A tryptophan on a helix near the target's C terminus stood out at this binding site, its broad indole ring surrounded by binder side chains. Acidic residues followed it in the sequence, and nearby loops were rich in aromatic rings and prolines. The target was the 30 kDa subunit of an archaeal NADH dehydrogenase (ubiquinone), and the binder was a 64-residue helical miniprotein. All structures were computer models, and the effects on binding were predicted from them rather than measured.

Target sequence: MKTEDVINMIKKRIDCEINIKEIPCGLKKIKRTNIFVNIKREDFRKFMDLLFEIQDYPHFAVISVTDLGEDMELLYHFTIDYGKQNDEKTISLRVKLPKNDLRIETITDLIPGAMISEREIHEMVGVDFIGLEDTRHFFLPENWPEGKYPWRRDETFPSEMLNKLYETWKEDDKDE

Starting binder: GRRAYIDRLRRAVRREARRKGGRMSEARLERKAQRLLRFADENGLEINEPVIRMFERFLEYLAQ

Computed backbone of the complex, before any changes:
């Protein structure tokens, strides 16, 4: 499917910002097209349904998260036409969640392989993936303090646990 | 492996030292990286990507 057709399908259904980058890759100048889509959370599920209309079973790589201060930003990494020379496109779906309401629907009903990424994000920054059935700790110990999130840039960062590390940090500066 | 994480943490320590305008010997980088992993051991944290990313956040926090 042509990049222009993909963009037109998205923009007809969703009011969103789209930025496109084409990057030559490898020796043969095989193009990689990167489609960056910024949506409101309210359009997230609509976008996911549309993505499956564009291609059945798009490739899912990972969810990234960034703490922007007032918002947490999720970046979903998809690929369509995976492995097809000159047709492969990445779709990077960006959505902001306000920190006072860190909720978004799970995509595990559509893409079961996303479960580990969702559990990681839930565990490390406290996003509630609505409908995600298994939210047990996968990476952190079972006795990890509630409400402490190791990837946050705010008061929920476990700074008290790290105080001993801060207090002793200078000891390694001796002896050059 | 554990060595790879130590090397990654050394790079993160070096990056934060350079942000402050400083240089740091390889021995000091090693000691600081080992301190981070020892902290994980002492607190029952598995040495994995999420924990290493938490240490990278800590280093940014120290730099303000």

The tryptophan was the target's Trp169, which met both the second and third helices of the binder. Throughout, residues numbered up to 64 belong to the binder, and those from 65 upward to the target. Each mutant was built from the current lead, initially the starting binder, and compared with it.

## Mutant 1: position 54

With Met54Arg, predicted affinity fell. Met54, on the third helix, had rested against the target's Pro150 in largely nonpolar surroundings. The mutant could not be placed reliably, so its contacts were unknown, but burying a charge there was probably costly.

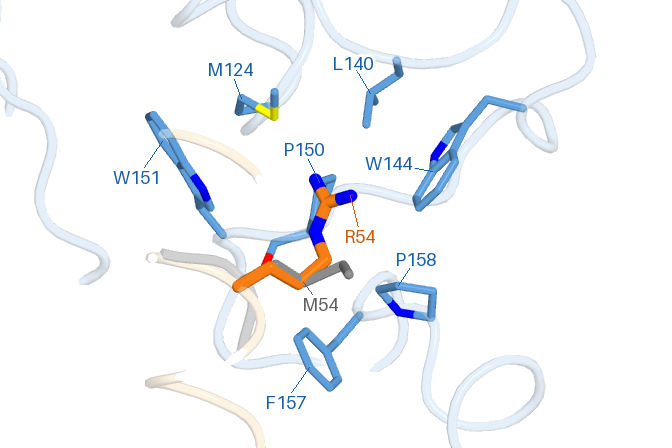
Met54Arg laid onto the earlier design's pose near Pro150, Trp151 and Phe157, with the old side chain gray, the new one orange and target residues blue. Here and below, any dashes link polar atoms that lie close in one sampled model; the discussion ignores those that don't recur across predictions.

## Mutant 2: positions 28 and 53

Arg28Leu and Arg53Met together left predicted affinity about the same. On the second helix, Arg28 had formed salt bridges with Asp173 and Glu176, whereas leucine simply leaned on Asp172 and Glu176. On the third, Met53 kept the arginine's contact with Trp151 but lost its hydrogen bond to the Val65 backbone. These polar links appeared dispensable, perhaps because water competed for them.

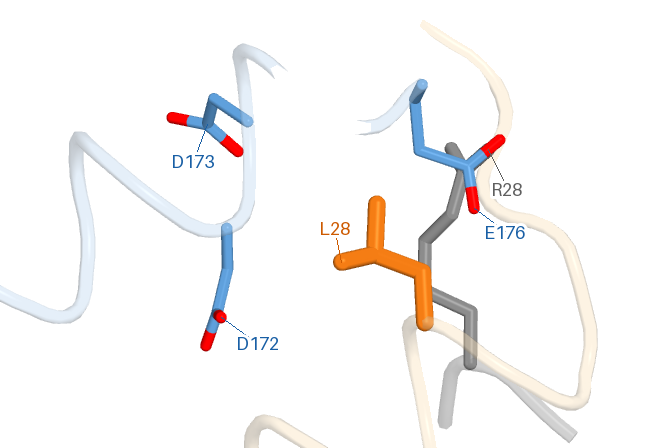
Arg28Leu beside the target's Asp172, Asp173 and Glu176.

## Mutant 3: position 61

Tyr61Phe made no appreciable difference to predicted affinity. Late in the third helix, the tyrosine had touched Ser159, while the phenylalanine lay against Phe157. The hydroxyl seemed to contribute little.

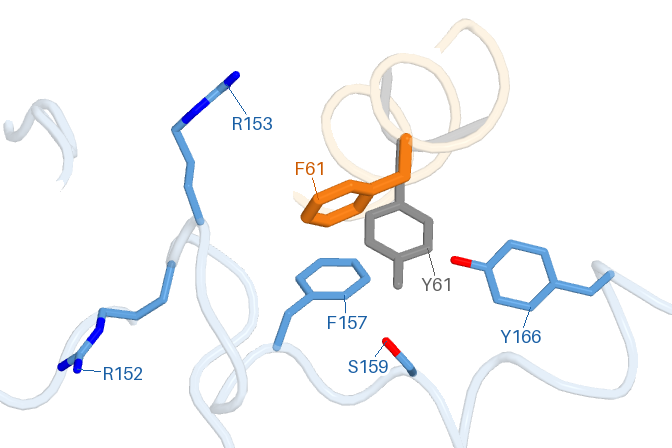
Tyr61Phe near the target's Phe157, Ser159 and Tyr166.

## Mutant 4: position 32

After Lys32Arg, predicted affinity held steady. Both side chains reached from the second helix to lie along Trp169 and pair with Asp173, although arginine lost the hydrogen bond to the Trp169 backbone. Either long, positive residue apparently suited a spot between a ring and a carboxylate.

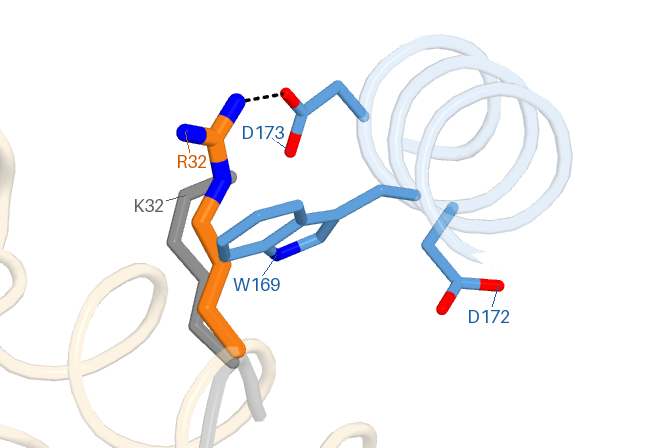
Lys32Arg with the target's Trp169, Asp172 and Asp173.

## Mutant 5: positions 50 and 54

Pro50Glu combined with Met54Phe lowered predicted affinity. Pro50, early in the third helix, had nestled among Met124, Phe139 and Trp151, with a backbone hydrogen bond to the last. No dependable model of the complex emerged. Glutamate may have been unwelcome in this greasy niche near Glu120, or phenylalanine too rigid to replace methionine against Pro150.

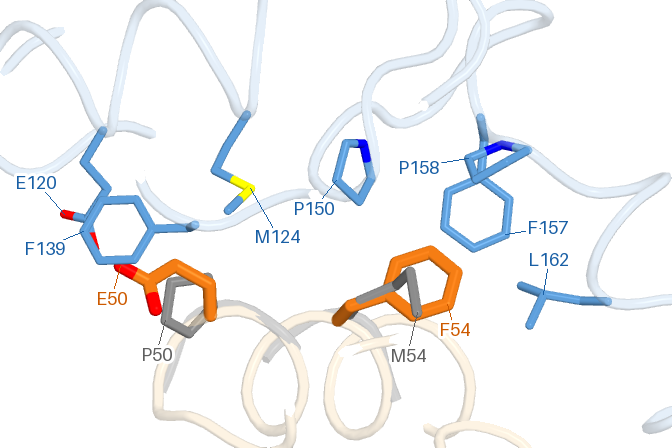
Pro50Glu and Met54Phe laid onto the earlier design's pose near Glu120, Met124, Phe139 and Pro150.

## Mutant 6: positions 58 and 60

For Phe58Tyr with Glu60Asp, predicted affinity fell. On the third helix, Phe58 had sat among Leu162, Leu165, Tyr166 and Trp169, and Glu60 had formed a salt bridge with Arg153. The mutant's placement was uncertain. A buried hydroxyl or an acid too short to reach its partner could each have been responsible.

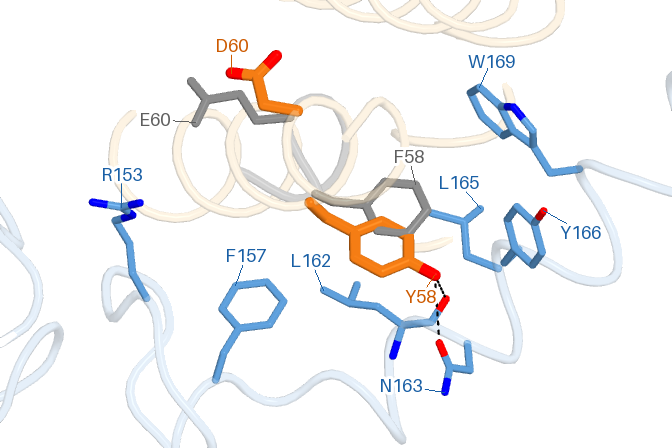
Phe58Tyr and Glu60Asp near the target's Arg153, Leu162, Leu165 and Trp169.

## Mutant 7: positions 46 and 48

Glu46Val and Asn48Gln raised predicted affinity sharply. Both lay in the loop between the second and third helices, where Glu46 had made no lasting target contact and Asn48 had only grazed Phe139. Now both Val46 and Gln48 pressed against Phe139, and the Val46 backbone hydrogen-bonded to that residue's backbone.

Valine favors an extended backbone, which may have helped this pairing, while glutamine offered extra reach. Neither replacement was tested alone. Both were carried forward in the new lead.

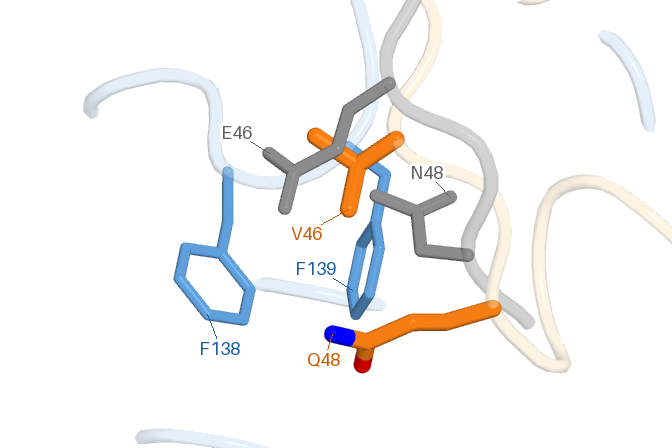
Glu46Val and Asn48Gln beside the target's Phe138 and Phe139.

## Mutant 8: positions 45 and 57

Leu45Val plus Arg57Gln brought a fall in predicted affinity. In the current lead, the loop residue Leu45 fitted against Leu140, Pro141 and Trp144, which the shorter valine hardly reached. On the third helix, Gln57 preserved the arginine's hydrogen bond to the Arg152 backbone and its contact with Arg153 and Phe157. The loosened hydrophobic fit at 45 was therefore the likelier cause.

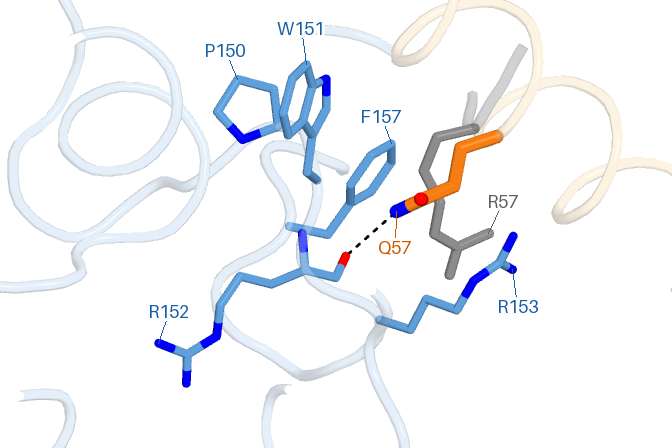
Arg57Gln near the target's Arg152, Arg153 and Phe157.

## Mutant 9: positions 28 and 45

When Arg28Lys was paired with Leu45Val, predicted affinity fell. Lysine exchanged the arginine's salt bridge to Asp175 for one to Glu176, a modest shift along the acidic stretch. Val45 again fell short of the leucine's partners. Its presence in both this mutant and the last strengthened the inference that the position needed leucine's length.

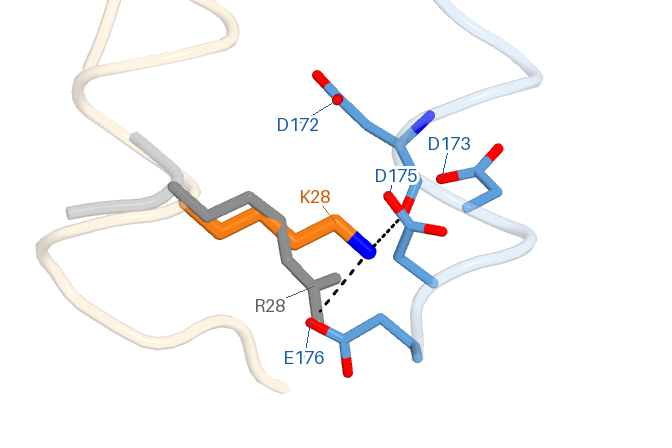
Arg28Lys among the target's Asp172, Asp173, Asp175 and Glu176.

## Mutant 10: positions 28 and 35

Arg28Ala with Arg35Gln left predicted affinity essentially unchanged. Alanine gave up the Asp175 salt bridge and only brushed Glu176. On the same helix, Gln35 lost the arginine's salt bridges to Glu171 and Asp172 but hydrogen-bonded to Trp169 and Asp172. Exposed ion pairs often yield little once the cost of shedding water is paid, which may explain this tolerance.

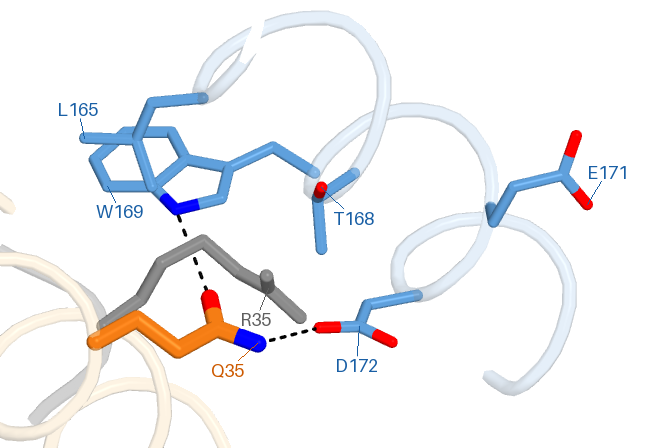
Arg35Gln near the target's Thr168, Trp169, Glu171 and Asp172.

## Mutant 11: positions 48 and 53

With Gln48Asn and Arg53Glu, predicted affinity fell steeply. The restored asparagine hydrogen-bonded to the Phe139 backbone instead of packing against that residue, and Leu45 lost contact with Leu140. Glu53 still touched Trp151 but no longer bonded to the Val65 backbone. Methionine had lost that bond in mutant 2 without evident harm, so the new negative charge, the altered loop or both were more plausible causes.

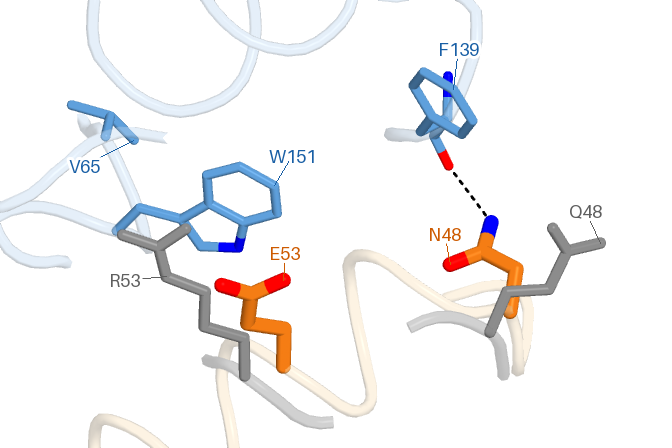
Gln48Asn and Arg53Glu with the target's Val65, Phe139 and Trp151.

## Mutant 12: positions 48 and 57

Gln48Thr together with Arg57Gln caused a large fall in predicted affinity. The mutant had no trustworthy bound arrangement to inspect. Glutamine at 57 had kept the arginine's contacts in mutant 8, so suspicion fell on threonine, which was perhaps too short to lie against Phe139. The pair could not be separated, however.

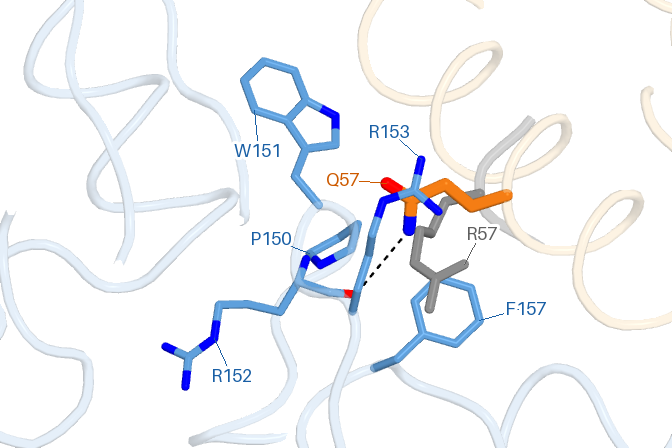
Arg57Gln beside the target's Trp151, Arg152, Arg153 and Phe157.

## Mutant 13: position 28

Under Arg28Gln, predicted affinity stayed level. A hydrogen bond to Glu176 took the place of the salt bridge to Asp175. Made alone, this replacement was the clearest sign that position 28 did not need a positive charge.

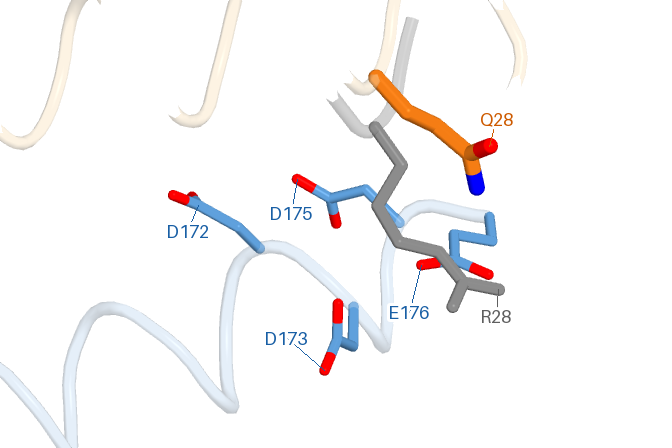
Arg28Gln near the target's Asp173, Asp175 and Glu176.

## Mutant 14: position 42

Glu42Asp had no notable effect on predicted affinity. Neither acid, near the end of the second helix, held a persistent contact with the target, so shortening it presumably had little to disturb.

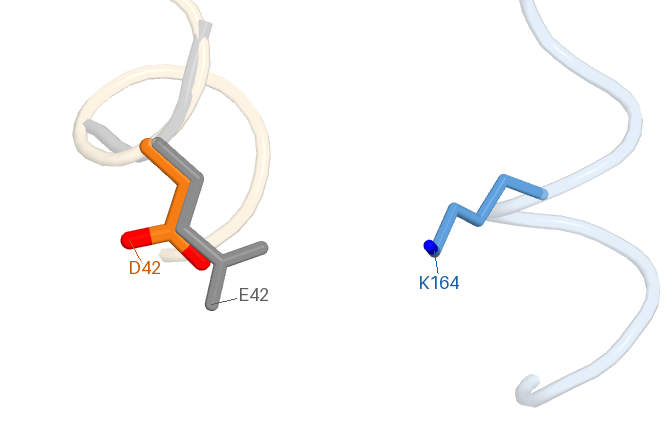
Glu42Asp and the target's Lys164.

## Mutant 15: positions 32 and 50

Lys32Tyr and Pro50Phe sent predicted affinity far down. Lys32 had engaged Trp169 and Asp173, and Pro50 had been tucked among Glu120, Met124, Phe139 and Trp151. The models did not settle on a convincing complex. Tyrosine could not supply the salt bridge, and phenylalanine may have overfilled the proline's niche, but their shares of the loss were unknown.

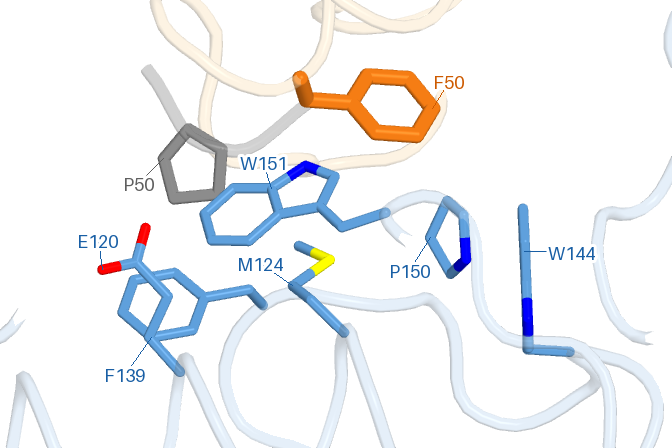
Pro50Phe among the target's Glu120, Met124, Phe139 and Trp151.

## Mutant 16: position 57

With Arg57Met, predicted affinity rose. Arginine had hydrogen-bonded to the Arg152 backbone, but also held its charge close to the target's Arg153. Methionine gave up the bond and the repulsion, stayed against Arg153 and Phe157, and added contact with Trp151.

Glutamine had also removed the charge, in mutants that fared worse, but always alongside another replacement. The gain might therefore have come from charge relief, better nonpolar packing or both. Met57 joined the current lead.

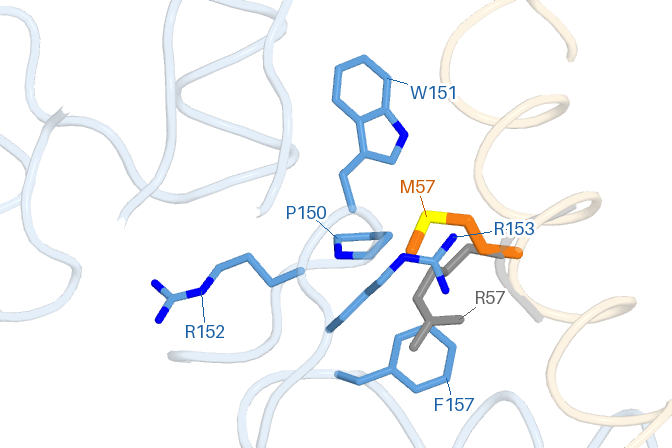
Arg57Met with the target's Trp151, Arg153 and Phe157.

## Mutant 17: position 31

Predicted affinity with Arg31Tyr fell. From the second helix, Arg31 had hydrogen-bonded to the Asp175 backbone, while tyrosine merely skimmed Asp172. Lys32 also lost its bond to the Trp169 backbone, and Tyr61 its contact with Phe157. Similar polar losses had been tolerated earlier, so the contacts explained the result only in part.

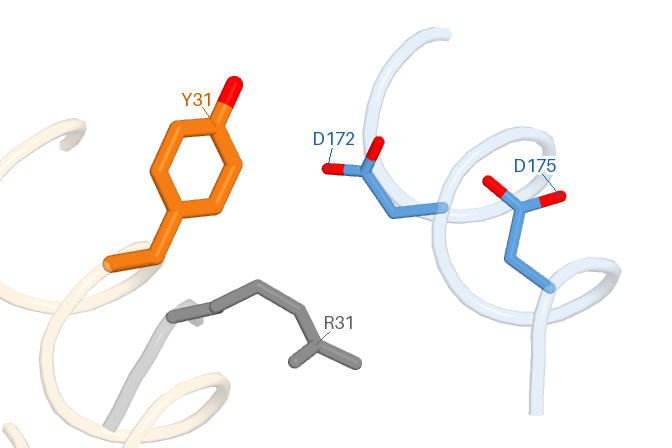
Arg31Tyr near the target's Asp172 and Asp175.

## The resulting design

Mutant 16 was the best design overall. It carried Glu46Val, Asn48Gln and Arg57Met, had a confidently modelled interface, and stood far above the starting binder in predicted affinity.

Final binder: GRRAYIDRLRRAVRREARRKGGRMSEARLERKAQRLLRFADENGLVIQEPVIRMFEMFLEYLAQ

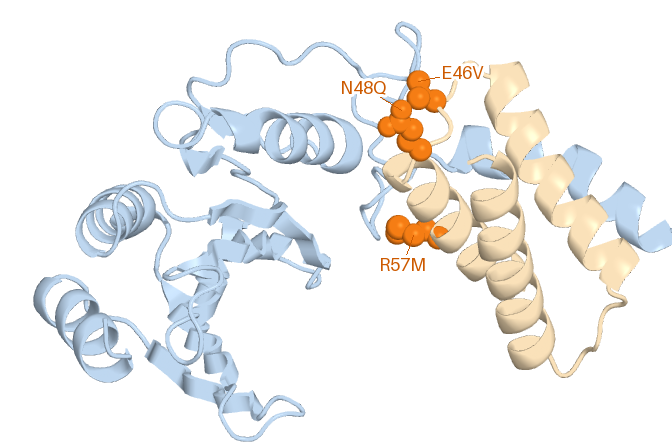
The final complex, with the target pale blue, the binder pale orange and side chains that differ from the start as orange spheres.

## What the target wanted

The predictions favored close, mostly nonpolar packing on the target's aromatic loops. In the binder's loop, that meant leucine at 45 against Leu140, Pro141 and Trp144, and valine at 46 with glutamine at 48 against Phe139. The third helix did best with compact Pro50, flexible Met54 and uncharged Met57 beside Trp151 and Arg153. Phe58 and an aromatic ring at 61 extended this surface, while Leu36, Leu59 and Leu62, never varied, covered Trp169.

The acidic stretch was more forgiving. Position 28 accepted varied side chains, 35 tolerated glutamine and 32 took either lysine or arginine, although arginine was preferred over tyrosine at 31.

The predictions argued against a positive charge at 54 or next to Arg153. On the less certain evidence of paired replacements, they also discouraged shorter side chains at 45, 48 or 60, acids at 50 or 53, new rings at 32, 50 or 54, and a hydroxyl at 58.